Side-chain swaps in a minibinder against a LOB domain-containing protein

The target was a LOB domain-containing protein from Pentapetalae.

Target sequence: MSTSTRCAACRFLRRRCRQDCVLAPYFPPTNPQRFANVHKVFGASKITELLKQLPVHLRYDAAECMSIEAASRARDPVYGCVGVISQLQQHIIDVQSELVKIKSELAVHNAQQQLQLENGERASEQQQDELLWLGSTQHDPLNLDQLLIQANDYQKSHF

Starting minibinder sequence: MTLKEIKKILQELMSFMGVEYLLNIRASKRDGSSKEAIKNLGKDINQAIKLLKIVEKLEKKEE

The predicted pose of the binder on its target:
Amino acid sequence: MSTSTRCAACRFLRRRCRQDCVLAPYFPPTNPQRFANVHKVFGASKITELLKQLPVHLRYDAAECMSIEAASRARDPVYGCVGVISQLQQHIIDVQSELVKIKSELAVHNAQQQLQLENGERASEQQQDELLWLGSTQHDPLNLDQLLIQANDYQKSHF
Amino acid sequence: MTLKEIKKILQELMSFMGVEYLLNIRASKRDGSSKEAIKNLGKDINQAIKLLKIVEKLEKKEE
């Protein structure tokens, strides 16, 4: 029964912080605003229930994600973090569309060059490798899941 | 049920969708799991945003 320092959650809630407090490991008293933000969005009861439903090894990540959402909702009360997620998804779609256009333009250019080769010009080995690469169908040359992971890393470094 | 109540419920659901999405991103970074869940959650997030925009337009009509 620590009397010197309650976790930020129990201090905010004006309650005794027991040694088995579910919230204490994730809401230290050194950052009281973190709990205040998360509580405003989720409420103490829901925060506790979400953490209890998860295996202990996932609870730290869950608390971090709730903190990110709460901070995001302070900046964008309407959409929270899903607004940023959706904007990043759209930016990824736009980049993929641009890459498809560029790849298509190169394929057309190389097809025109292939016609010139059939009329008597011999391609270098490098040009033949490029044609094979452009003609091959990669199953997913831009994996959307990988791009979303990279975009979320970028977003986290700028929040 | 009022439009304000629907909006509040939808925004609460979107907060949970955001948390779940971020959790799956972290899991995917650790072991490559959850890729299908991330894809499906992204689609659900986009649908929730479309619904919220509809609710906001309807709120403006009532004003």
């Amino acid at each position: 029964m620590s009397t010197s320092t309650r976790c930020a959650a129990c201090r905010f809630l004006r309650r005794r912080c027991r040694q088995d407090c579910v919230l204490a490991p994730y809401f230290p008293p050194t950052n009281p605003q973190r709990f205040a933000n998360v509580h405003k969005v989720f409420g103490a009861s829901k925060i506790t229930e979400l953490l209890k439903q998860l295996p202990v090894h996932l609870r730290y990540d869950a608390a971090e994600c709730m903190s990110i959402e709460a901070a995001s909702r302070a900046r964008d009360p309407v959409y929270g973090c899903v607004g940023v997620i959706s904007q990043l998804q759209q930016h990824i779609i736009d980049v993929q569309s641009e890459l498809v256009k560029i790849k298509s333009e190169l394929a057309v250019h190389n097809a025109q060059q292939q016609l010139q080769l059939e009329n008597g010009e011999r391609a270098s080995e490098q040009q033949q490798d490029e044609l094979l690469w452009l003609g091959s169908t990669q199953h997913d040359p831009l994996n959307l899941d990988q791009l979303l992971i990279q975009a979320n890393d970028y977003q986290k470094s700028h929040f | 049920m009022t439009l304000k109540e629907i909006k509040k419920i939808l925004q609460e659901l979107m907060s949970f969708m955001g948390v779940e999405y971020l959790l799956n991103i972290r899991a995917s970074k650790r072991d490559g799991s959850s890729k299908e869940a991330i894809k499906n959650l992204g689609k659900d997030i986009n649908q929730a945003i479309k619904l919220l925009k509809i609710v906001e337009k309807l709120e403006k009509k009532e004003e």

All structures and changes in binding described here were computed predictions, not measurements.

1. Arg26Ala + Arg30Leu + Ile49Met + Glu56Tyr was evaluated against the starting design, and the predicted effect on binding was strongly unfavorable. Both arginines, on the binder's first helix, had formed salt bridges with target Asp61, which neither alanine nor leucine could supply. On the second helix, Ile49 had packed against target Tyr79 and Val82, while Glu56 only grazed the surface. No reliable complex emerged. The lost charge pairing was a plausible cause, although no swap was isolated.

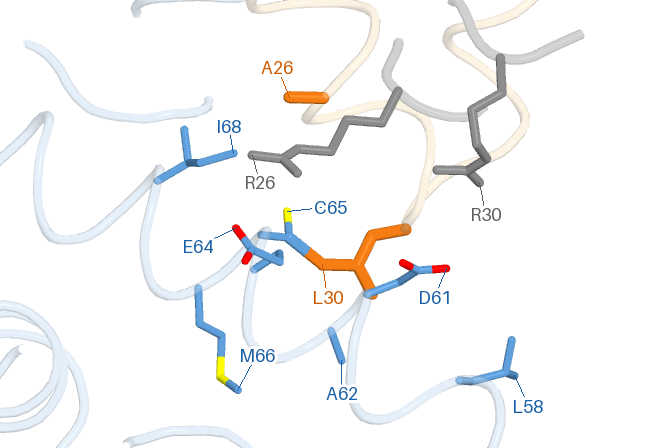
Arg26Ala + Arg30Leu near target Asp61, Glu64 and Cys65, with old side chains in gray, new ones in orange and target residues in blue. Each close-up shows one of several predicted models, with close polar atoms joined by dashes; a bond that most other predictions lack is treated as absent in the text.

2. For Ser15Thr, the predicted binding outlook was strongly negative. Ser15, on the first helix, had rested against target Phe42 and Glu69 and hydrogen-bonded to Glu69 and Arg73. Threonine kept the hydroxyl but added a methyl group, and the binder could no longer be placed with confidence. This suggested a site with little room for a branched side chain.

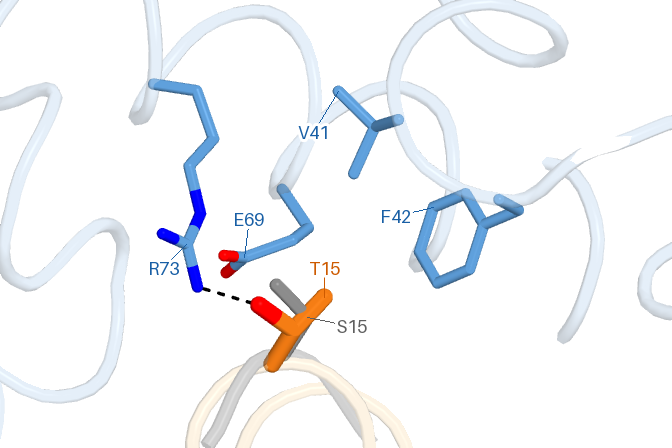
Ser15Thr beside target Val41, Phe42, Glu69 and Arg73.

3. Leu23Phe + Arg26Asn + Lys29Arg + Ile49Trp was predicted to make the binder much less potent than the best design so far. Leu23 had fitted against target Asp61, Ala62 and Cys65, and Ile49 against Tyr79 and Val82. Aromatic rings may have crowded these sites, while asparagine gave up the positive charge that had paired position 26 with target Asp61. Lys29Arg kept its charge. With no dependable complex, these contributions could not be separated.

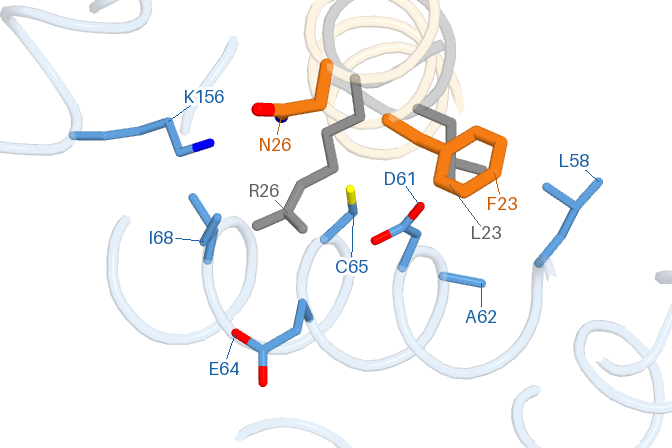
Leu23Phe + Arg26Asn overlaid on the earlier pose, near target Asp61, Ala62 and Cys65.

4. The binder bearing Ile38Tyr was expected to stick to the target far worse than the best design so far. Ile38, on the second helix, had only brushed target Leu148, and the tyrosine variant found no convincing binding position. So marginal a contact did not explain the loss, though the larger ring may have disturbed the binder's own packing.

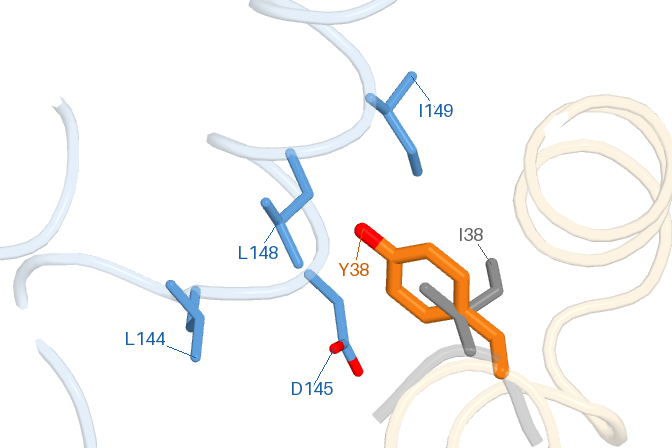
Ile38Tyr overlaid on the earlier pose, near target Leu144, Asp145, Leu148 and Ile149.

5. When Lys29Asn was modeled, the stability of the complex was essentially unaffected. Lys29, on the first helix, had packed against target Ile149 and paired with Asp153, but also lay near the like charge of Lys156. Asparagine made no lasting contact, so attraction and repulsion may have been removed together. Binder Leu23 also traded target Cys65 for Leu54, and binder Asn46 lost its hydrogen bond to Gln89. The swap was not kept.

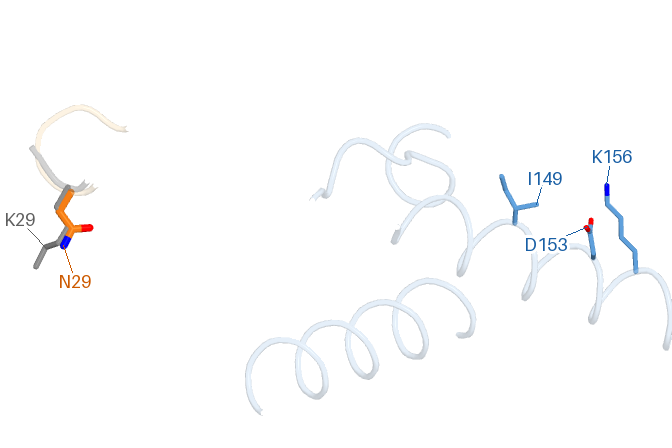
Lys29Asn beside target Ile149, Asp153 and Lys156.

6. Against the target, the Arg26Tyr variant was predicted to perform far worse than the best design so far. Arg26 had both lain against target Asp61 and formed a salt bridge with it, and with tyrosine no trustworthy complex was obtained. Changed alone, this position appeared to need a long, positively charged side chain, for which a rigid, neutral ring was a poor substitute.

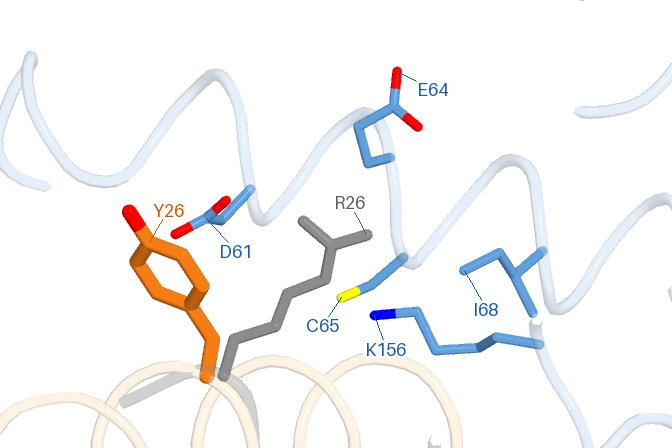
Arg26Tyr overlaid on the earlier pose, near target Asp61, Glu64, Cys65 and Ile68.

7. Leu10Ile was assessed next, and the prediction for binding was favorable. Neither residue at this first-helix position touched the target consistently. Elsewhere, binder Arg26 gained packing against target Cys65, and binder Asn46 lost its hydrogen bond to Gln89. These changes did not clearly account for the gain, which may have come from a subtle adjustment within the binder. This became the best design so far.

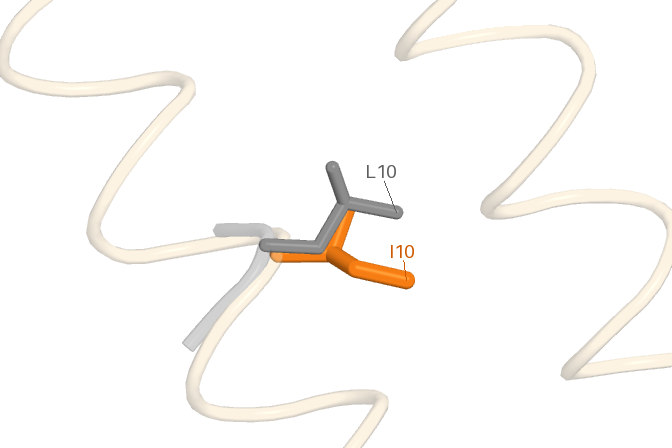
Leu10Ile, with no target residue near enough to be drawn.

8. The computed binding outlook for Ser15Asn + Arg30Ile + Asn46Thr + Lys53Arg was very poor. The swaps enlarged the small residue facing target Phe42 and Glu69, removed a salt bridge to Asp61, and shortened the side chain that had hydrogen-bonded to Ser86. Binder Lys53 had made only glancing contact with target Tyr79. No credible complex was found, and any of the first three changes could reasonably have contributed.

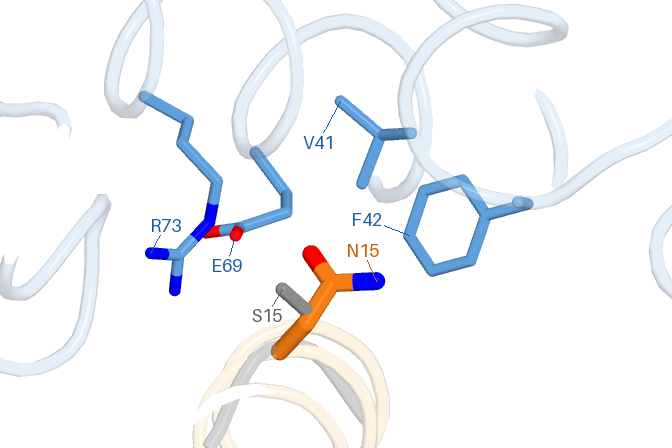
Ser15Asn overlaid on the earlier pose, near target Phe42, Glu69 and Arg73.

9. Lys61Glu was predicted to leave the binder about as potent as the best design so far. This residue, near the end of the second helix, had no persistent contact with the target before or after the swap. Its distance from the interface probably explained why even a charge reversal mattered so little. The design was not adopted.

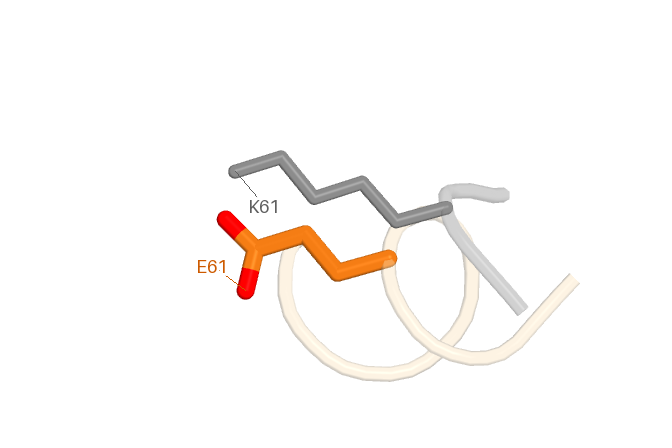
Lys61Glu, with no target residue close enough to appear.

10. A binder carrying Gln11Met + Val19Leu + Arg30Gln + Ile45Val was expected to hold the target much more weakly than the best design so far. Val19 had nestled among target Phe42, Cys65, Met66 and Glu69, where leucine may have been too large. The other swaps removed the amide that hydrogen-bonded to the backbone of target Val78, neutralized a partner of Asp61, and trimmed a side chain resting on Val82. The binder's placement became uncertain, and no single cause could be assigned.

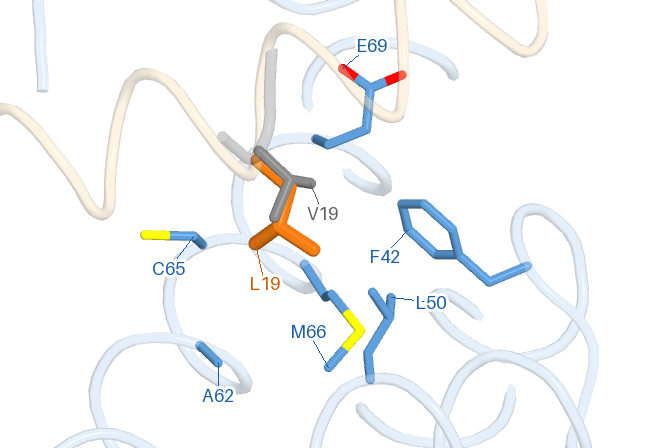
Val19Leu overlaid on the earlier pose, among target Phe42, Cys65, Met66 and Glu69.

11. When Gln11Ile + Ser15Thr + Ser34Pro + Ala48Asp was modeled, the complex was strongly destabilized. Ile11 packed on target Val78 in place of the glutamine's backbone hydrogen bond. Thr15 lay against target Phe42, Glu69 and Arg73 and kept the hydrogen bond to Arg73, but not that to Glu69. Binder Arg26 also left target Cys65. Pro34, in the loop, and Asp48, on the second helix, made no steady target contact. The earlier result made Ser15Thr a suspect, without clearing the others.

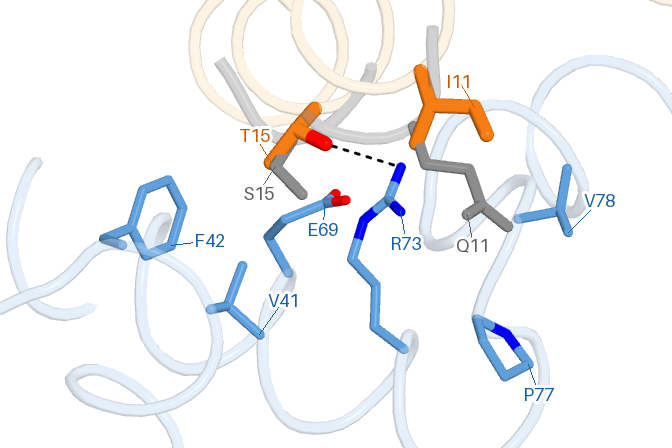
Ser15Thr + Gln11Ile beside target Phe42, Glu69, Arg73 and Val78.

12. Ser15Thr alone, now on the Leu10Ile background, was predicted to perform far worse than the best design so far. Threonine still touched target Phe42 and Glu69 but hydrogen-bonded only to Arg73. Binder Gln11 exchanged its bond to the backbone of target Val78 for one from its own backbone to Arg73, while binder Arg26 lost Cys65 and Ile25 picked up Ile149. One extra methyl group thus seemed enough to upset the fit along the first helix.

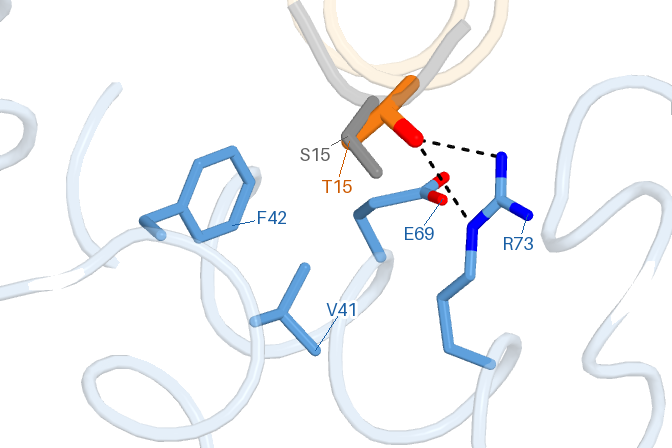
Ser15Thr with target Val41, Phe42, Glu69 and Arg73.

13. Gln11Ile + Leu52Met + Lys61Glu + Glu63Gln was evaluated, and its predicted effect on binding was favorable. Ile11 replaced a hydrogen bond with packing on target Val78. Met52, on the second helix, reached both Val78 and Tyr79, whereas leucine had reached only Tyr79, and binder Met14 also gained Val78. Fuller nonpolar coverage of this target loop was a plausible explanation, though no individual swap could be credited. Binder Glu61 and Gln63 stayed clear of the target, while Ile25 and Lys29 gained packing on target Ile149 and Asp153, respectively. Ser15 lost both hydrogen bonds, suggesting that its small size mattered more than those bonds. All four swaps were carried forward.

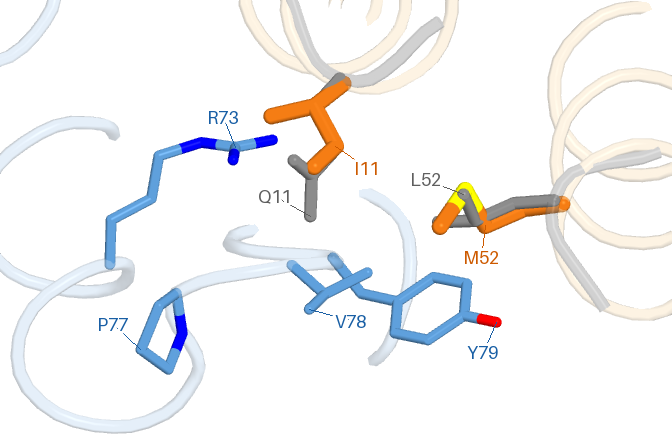
Gln11Ile + Leu52Met beside target Arg73, Pro77, Val78 and Tyr79.

14. For Ser15Thr + Gly18Ala + Leu22Met + Ile25Ala, the modeled binding outlook was sharply negative. All four lay on the first helix. Alanine added bulk where Gly18 had skimmed target Glu69, Cys81 and Val82, methionine reshaped the contact with Cys65 and Ile68, and Ala25 shortened a side chain that had met Ile149 and Asn152. No well-defined complex resulted. Because Ser15Thr had been damaging alone, little could be inferred about the other three.

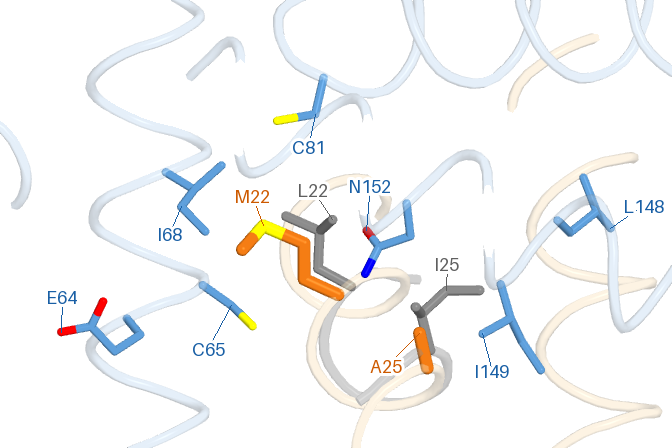
Leu22Met + Ile25Ala overlaid on the earlier pose, near target Cys65, Ile68, Ile149 and Asn152.

15. Ala27Ile was predicted to render the binder more potent than the best design so far. Alanine, on the first helix, had made no steady contact, whereas isoleucine reached target Leu58. Binder Leu22 gained target Cys81, Leu23 moved from Cys65 to Leu54, and Lys29 lost its packing on Asp153. The gain probably came from extending the hydrophobic interface onto a previously unused leucine. The swap was kept.

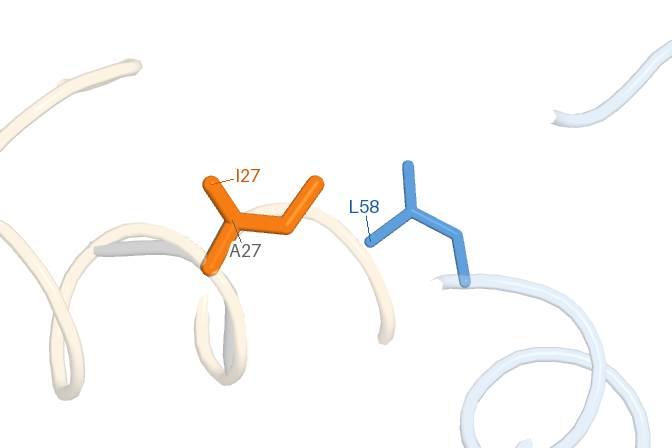
Ala27Ile beside target Leu58, with the previous binder overlaid on the new pose.

16. With Glu12Asp + Met14Arg + Ser15Thr + Asp44Leu, the binder was expected to stick far less well than the best design so far. Binder Glu12 and Asp44 had lacked steady target contacts, but Met14 had packed on target Val78, Tyr79 and Val82. Arginine introduced a charge at that largely nonpolar patch, and no reliable complex was obtained. Its effect could not be distinguished from that of the accompanying Ser15Thr.

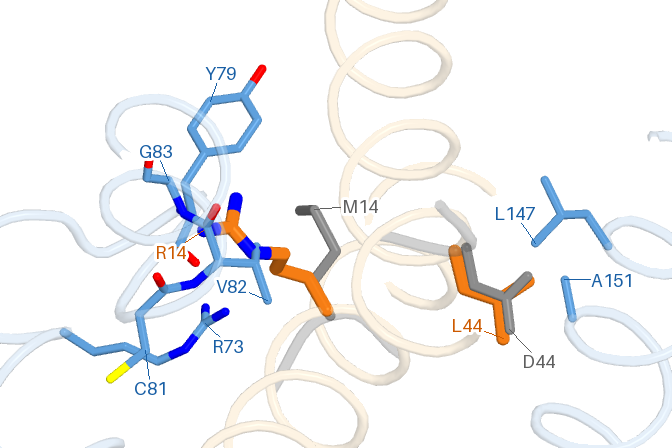
Asp44Leu + Met14Arg overlaid on the earlier pose, near target Arg73, Tyr79, Val82 and Leu147.

17. When Ile11Met was modeled, the complex was about as stable as that of the best design so far. Methionine preserved the packing on target Val78 and added a backbone hydrogen bond to Arg73. The binder shifted, so that Ser15 regained its bonds to target Glu69 and Arg73, Glu56 met Tyr79, and Met14 left Val78. These changes apparently balanced, indicating that either nonpolar residue could serve here. Isoleucine was retained.

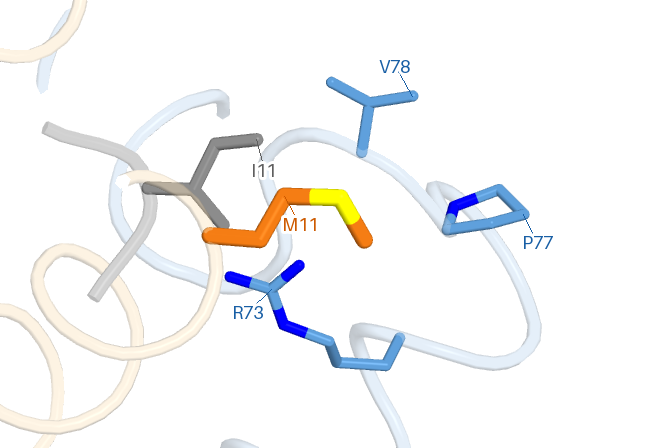
Ile11Met beside target Arg73, Pro77 and Val78.

18. Against the target, the Arg26Gln variant was predicted to perform worse than the best design so far. Arginine had packed along target Asp61 and Glu64 and formed a salt bridge with Asp61. The shorter, neutral glutamine lost these contacts and only grazed Cys65. Polarity without positive charge and reach therefore seemed insufficient at this acidic patch, and arginine was retained.

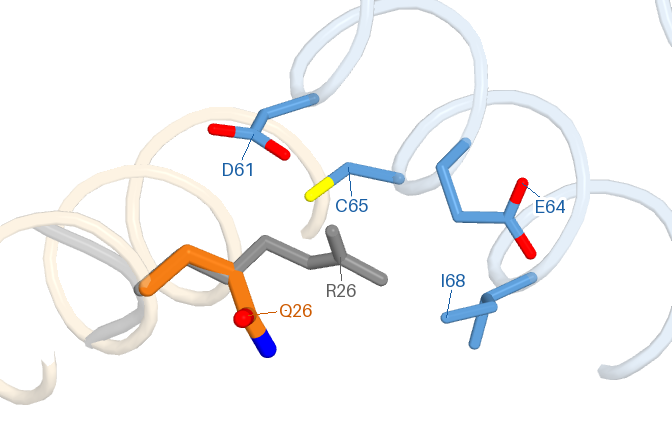
Arg26Gln beside target Asp61, Glu64, Cys65 and Ile68.

The best design overall was design 15, which carried Leu10Ile + Gln11Ile + Ala27Ile + Leu52Met + Lys61Glu + Glu63Gln. It was predicted to bind far better than the starting design, and its interface was modeled with confidence.

Final sequence: MTLKEIKKIIIELMSFMGVEYLLNIRISKRDGSSKEAIKNLGKDINQAIKLMKIVEKLEKEEQ

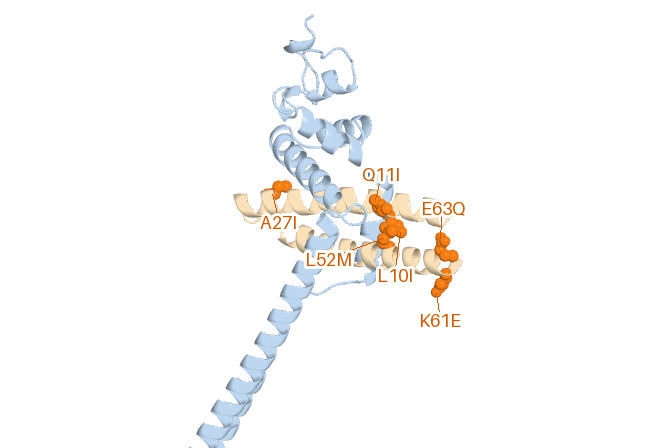
The whole final complex, with the target in pale blue, the binder in pale orange and side chains that differ from the start as orange spheres.

Taken together, the predictions favored a largely nonpolar interface with a positively charged anchor. On the binder's first helix, Phe16, Val19, Leu22 and Leu23 covered the target surface that included Phe42, Leu50, Leu54, Cys65 and Ile68, and an isoleucine at position 27 usefully extended this face to Leu58. Binder Ile11, Met14, Ile45, Ile49 and Met52 covered the patch around target Val78, Tyr79 and Val82, with methionine equally acceptable at position 11. Isoleucine was also preferred to leucine at position 10, for reasons the contacts left unclear.

At target Asp61, the predictions favored arginine at binder position 26. Arg30 shared this partner and Asn46 hydrogen-bonded to target Ser86, although neither was tested alone. Opposite target Phe42 and Glu69, they favored a small serine at position 15. The changes to avoid were branching or added bulk at position 15, neutral residues at 26 and tyrosine at 38. Larger residues at 19, 23 and 49 and a charge at 14 remained suspect, having appeared only in combinations. By contrast, the charges at binder positions 29 and 61 made little difference to predicted binding.